Scientist: The target is the Bacteroidota UPF0102 protein CL831_04130, or possibly one domain of it: MKMTSSETGRRGELFAEKYLQSIGFKIIDKNWRWRKCEIDIVAIHNGMVVFLEVKTRGSRAIDEGVVVKQGQRQRIVVAASAYLAMKVTGNIECRFDVVRVRMSKGGWRLDHIQDVFEGASI

The starting design is a 73-residue minibinder: QILGSKGRIMSFELYGVTEEQLLALFAGELSDEQLEKIFKKAGISEKKRKKLKKEYRKNPPAFFELLNEILNQ

The two are predicted to dock like this:
């Protein structure tokens, strides 16, 4: 049975979650929504709030990088701003990461890109 | 305030691994025999396989860091 893109996304988020936990991230929220904006994963790692987007598109060479479209970036930043205002007290450092999960026959690839929105301010 | 940090990539690829085995890998639930099979298929030397199996039980974050280094050399 062929997985739908919604099912593929949920499987990718599960793998991203387990990977992050395995390397010491503490996941504090998943699929957090604010109006039309959404954050796939919110975690704490080394005293920093990490907002994560999970990408589950088909296989591509890593050399092309991980693409976060401008509209998606904007929505993520808006949601992160709301999250910090509503859920986090004080000034805490944060960053934006992307986890890309490629799922294909007989093969799995995971890429973790830190701090993809360098210079972003809230 | 969001503060940027230097970008960092952790990247690895595994073949011949089912979804359940991958989840079990991340959960620390694979046996030494299962790990050995995965590592051999990935072409990892016997010396490095012994080190990986030891780290898997002792220090999972170090295990994944070591695995990432080995698979990307």

How does it sit?

Colleague: Its first strand, R8 to Y15, pairs through backbone hydrogen bonds with the target strand running from W108 to Q114. Binder E19, L22, L23, F26, P61 and F64 rest against the target helix carrying R11, F15, Y19 and I23. All structures and binding outcomes here are computed predictions, not laboratory measurements.

Scientist: Binder T18, in a loop, just brushes target W108. With T18I, would predicted binding get stronger?

Colleague: No, it would stay about the same. I18 finds no lasting contact, and binder Y15 leaves target G107. The extra hydrophobic surface seems to have nothing to cover.

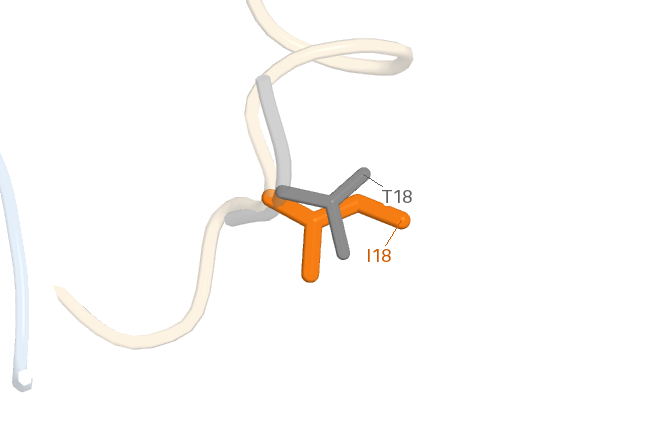
T18I, with no target residue near enough to draw; close-ups show the old side chain gray, the new one orange and target residues blue. In every panel, a dashed line is a polar contact in that particular model; some don't hold up in repeat predictions, and the text doesn't count them.

Scientist: Binder L3, in the opening loop, has no stable contact. Is L3Y expected to make the binder stickier?

Colleague: No, likely unchanged. The tyrosine only skims target G65, I113, V116 and E118, probably burying too little of its ring to matter.

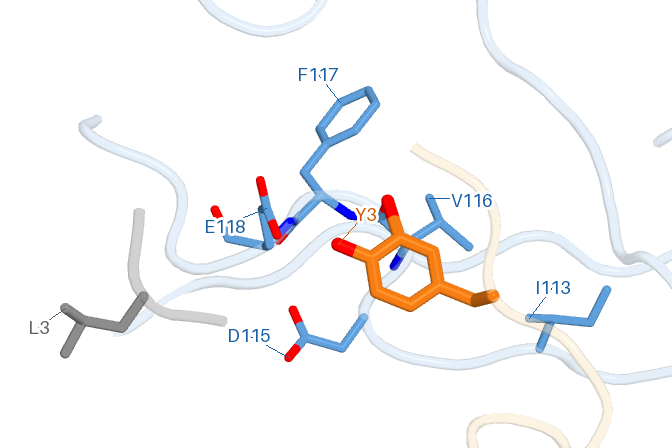
L3Y near target I113, V116 and E118, with the old binder laid onto the new pose.

Scientist: On the binder strand, E13 lies against target R109 and forms a salt bridge with it. What is the predicted impact of E13I?

Colleague: Binding strength increases, making this the running best. I13 packs against target R109 and G107, while binder E19 loses its packing on target R11. Isoleucine's branched side chain favors strands and can cover the hydrocarbon part of arginine, which may be worth more than an exposed salt bridge.

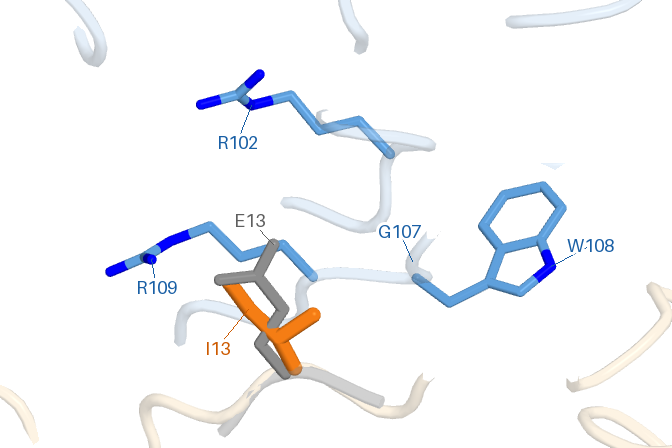
E13I beside target G107, W108 and R109.

Scientist: E19, in the binder's first helix, forms a salt bridge with target R11 and leans on F15 and W108. Would you estimate that E19Y improves, impairs or maintains binding?

Colleague: It likely impairs it. The tyrosine packs against all three and hydrogen-bonds to the R11 backbone, but the salt bridge is gone, as is binder Y15's contact with target G107. Added packing apparently cannot replace the charge pairing.

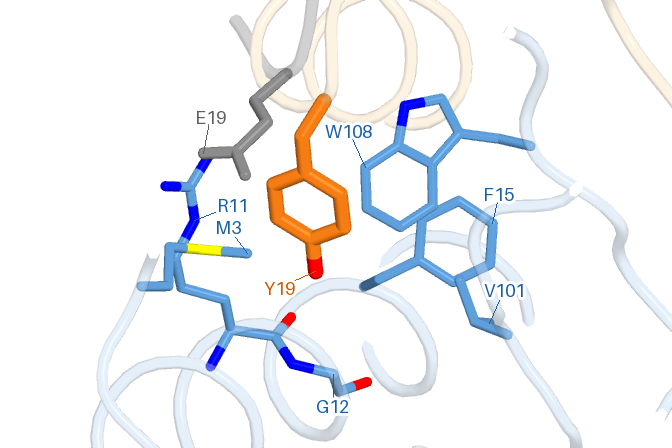
E19Y among target R11, F15 and W108.

Scientist: Binder I2 is a loop residue with no regular partner, and strand residue L14 makes a backbone hydrogen bond with target W108. Is predicted binding impaired by I2P/L14V?

Colleague: Yes, it is impaired. P2 stays unengaged and V14 keeps the backbone bond, so the contacts give no explanation. Valine might fill the space less well, or proline might constrain the loop, but the mutations can't be separated.

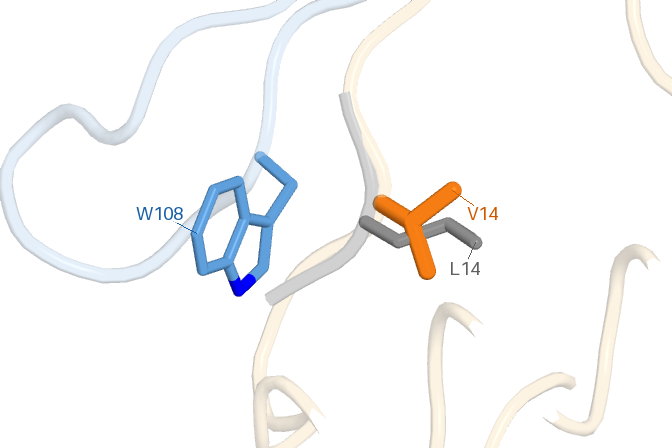
L14V next to target W108.

Scientist: Back to binder T18 and its light touch on target W108. Is binding preserved in the T18M variant's prediction?

Colleague: No, it's sharply reduced. M18 also just brushes W108. Binder F12 gains target Y19, but binder S11 loses its hydrogen bond to target R109, and binder I13 and Y15 leave target G107. The strand may shift, though why methionine would do that when isoleucine is tolerated is unclear.

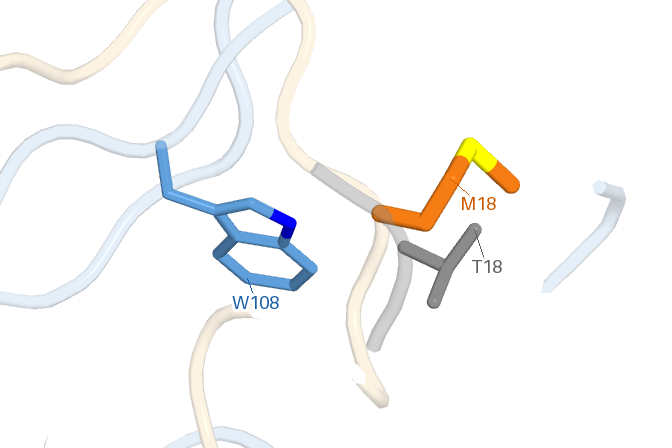
T18M near target W108.

Scientist: Binder L14 pairs its backbone with target W108. If the binder carried L14W alone, would modelled binding strengthen?

Colleague: No, it would weaken greatly. W14 keeps that bond and packs against W108, and binder F12 gains target Y19. However, binder M10 loses Y19, S11 loses target R109, and I13 loses target G107. The large ring plausibly disturbs the way the whole strand sits.

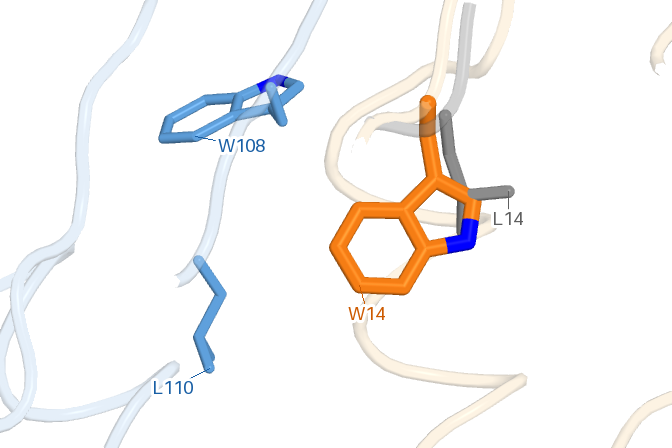
L14W with target W108 and L110.

Scientist: G4, in the binder's opening loop, holds no contact with the target. Is G4D likely to make it stickier?

Colleague: No, the prediction is essentially unchanged. The aspartate merely grazes target G65 and finds no positive partner, which may be why its charge adds nothing.

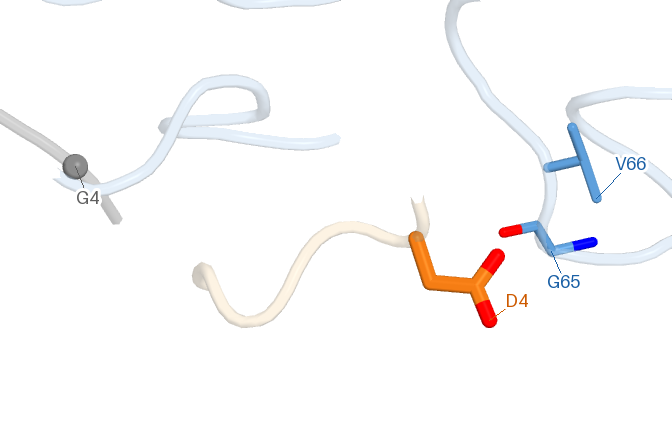
G4D near target G65 and V66, with the old binder laid onto the new pose.

Scientist: Binder S11, in mid-strand, hydrogen-bonds to target R109 and D111. What does S11I do to computed binding strength?

Colleague: It decreases steeply, and the binder can no longer be placed with confidence, so there are no new contacts to trust. Presumably, swapping a small hydroxyl for a hydrophobic branch removes the hydrogen bonds and crowds charged neighbors.

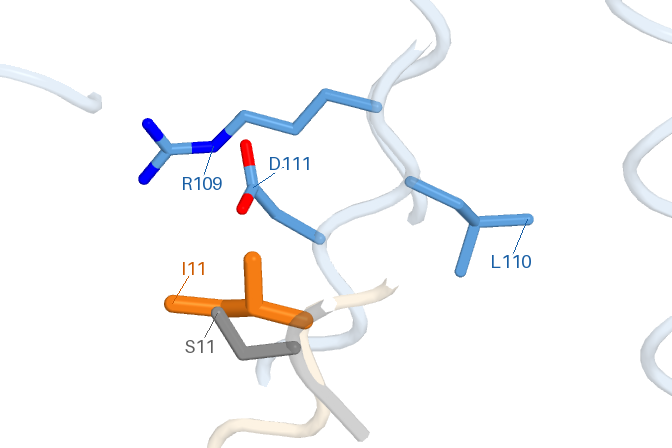
S11I with target R109, L110 and D111.

Scientist: Binder L3 is unengaged, while strand residue F12 both packs against target L110 and pairs with its backbone. Is L3V/F12L expected to improve, impair or maintain binding?

Colleague: It likely impairs it. V3 stays unengaged, and L12 keeps the backbone bond but not the packing. Binder E19 regains packing on target R11, while binder S11 and I13 lose target R109 and G107, respectively. The missing aromatic ring is the natural suspect, though this variant doesn't isolate it.

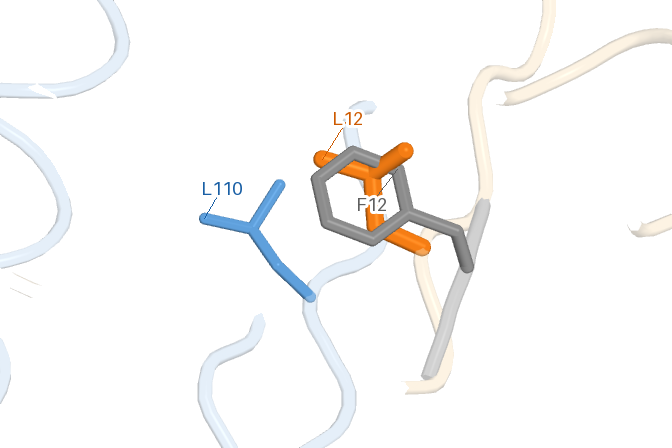
F12L beside target L110.

Scientist: In the running best, binder R8 only skims target H112 and I113. Its strand neighbor M10 rests on target Y19 and L110 and pairs with the H112 backbone. Is predicted binding impaired by R8K/M10I?

Colleague: Not at all; it's enhanced, and this becomes the running best, with E13I retained. K8 packs against target Q114 and pairs with its backbone, which binder S5 now hydrogen-bonds to as well. I10 keeps L110 and H112 but gives up Y19, and binder F26 leaves L110. This end of the strand seems better secured, perhaps through isoleucine's strand preference, but neither mutation can take the credit alone.

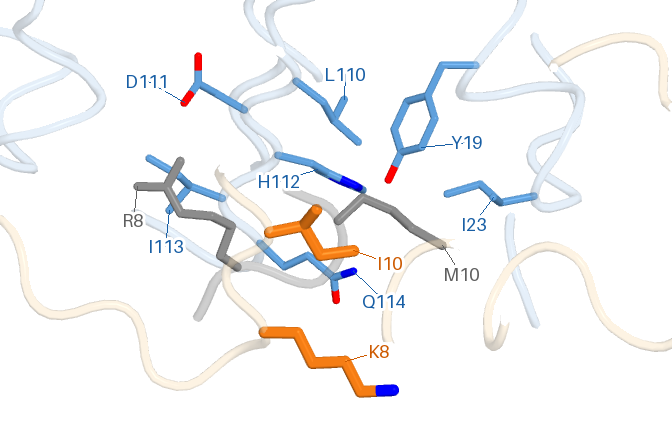
R8K/M10I with target Y19, L110, H112, I113 and Q114.

Scientist: Between them, binder I9 lies against target I113. Does the prediction preserve binding in the I9V variant?

Colleague: Yes, essentially. Valine still reaches I113 and has the same strand-friendly branching, so the extra carbon looks dispensable. The running best keeps isoleucine.

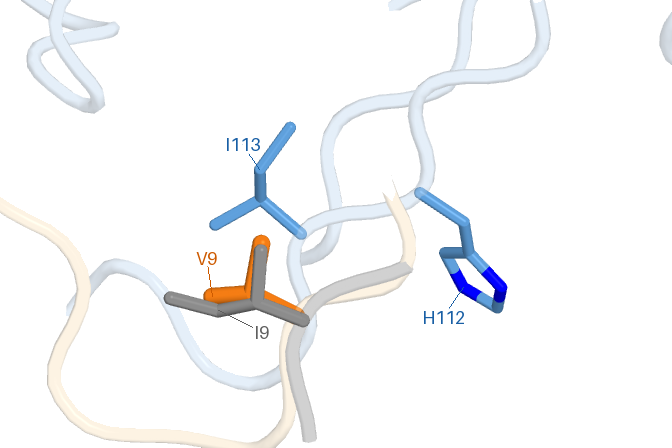
I9V next to target H112 and I113.

Scientist: Q21, in the binder's first helix, has no lasting target contact. Would Q21E strengthen predicted binding?

Colleague: No, it would stay about level. The glutamate doesn't engage the target either, so the new charge probably just meets solvent.

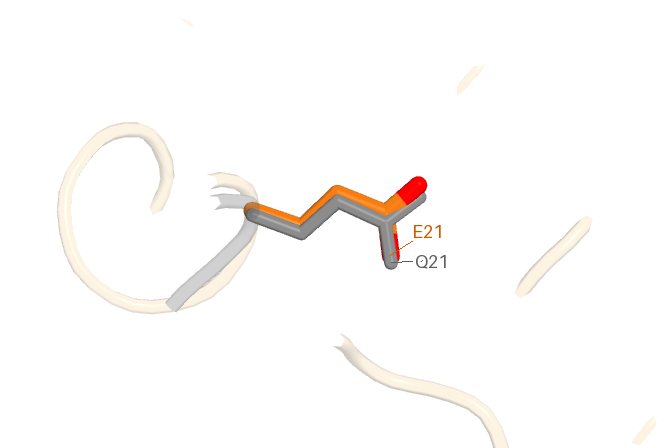
Q21E, with no target residue close enough to draw.

Scientist: Binder A62, in the fourth helix, also lacks a steady partner. Is A62G expected to make the binder stickier?

Colleague: No, likely unchanged. G62 makes no stable contact. Glycine can loosen a helix, but any such cost doesn't show here.

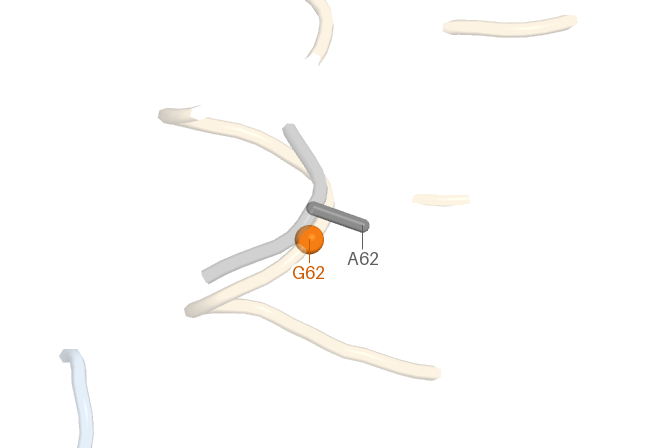
A62G, with no target residue within drawing range.

Scientist: Binder V17, in the loop after the strand, pairs with the target G106 backbone and leans on W108. What is the predicted impact of V17A?

Colleague: Binding strength is about unaffected. Alanine only lightly touches target M103, G106, G107 and W108. The contacts don't explain why losing the firmer ones costs so little, though neighboring residues may hold the loop in place.

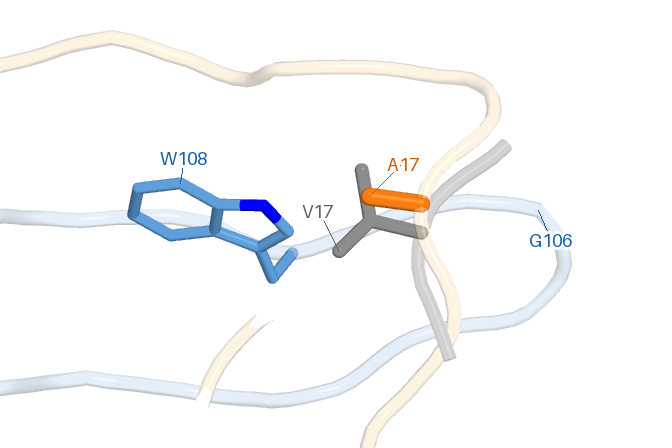
V17A near target G106 and W108.

Scientist: Binder G7, at the start of the strand, grazes target Q114 and D115, while E19 has its salt bridge to target R11 and rests on F15. Is G7I/E19R predicted to improve, impair or maintain binding?

Colleague: It likely impairs it severely, and no reliable bound arrangement emerges. Arginine would put a positive charge beside target R11, and the E19Y result also suggests that the acid matters. Isoleucine could equally be a poor fit where glycine was, so the cause remains uncertain.

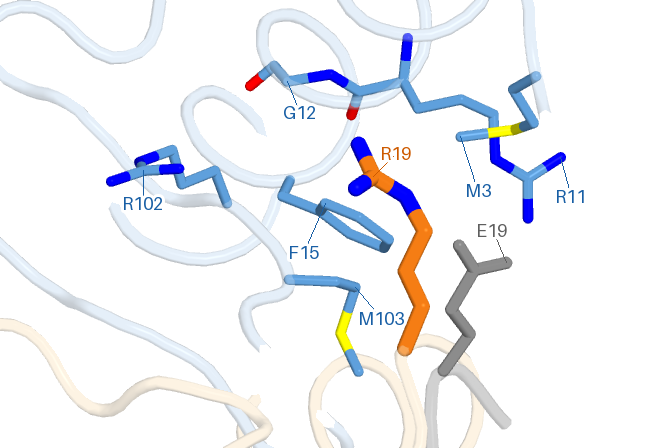
E19R near target R11 and F15, with the variant laid onto the earlier design's pose.

Scientist: Which design is best overall?

Colleague: The one carrying R8K/M10I/E13I, which has a confidently modelled interface and is predicted to bind better than the start: QILGSKGKIISFILYGVTEEQLLALFAGELSDEQLEKIFKKAGISEKKRKKLKKEYRKNPPAFFELLNEILNQ

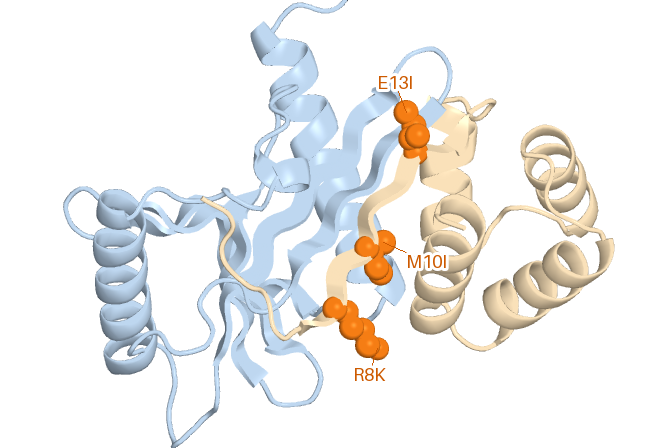
The whole final complex, with the target pale blue, the binder pale orange and the side chains that differ from the start as orange spheres.

Scientist: So what does this target want from a binder?

Colleague: The predictions favor a binder strand paired along target W108 to Q114. On that strand, they favor isoleucine at 13 against target R109, lysine at 8 together with isoleucine at 10, and isoleucine or valine at 9 against target I113. Small, polar S11 suits target D111. F12 and L14, packing around target L110 and W108, look worth keeping, although F12 is only changed alongside another mutation.

Beyond the strand, they favor an acid at binder 19 facing target R11. Binder L22, L23, L25, F26, P61 and F64 cover the hydrophobic surface around target F15, Y19, I23 and W108, though no variant probes them. The substitutions at binder 4, 17, 21 and 62, and tyrosine at 3, make little difference. The predictions argue against isoleucine at binder 11, tryptophan at 14, methionine at 18 and giving up the negative charge at 19, even for a residue that touches more of the target.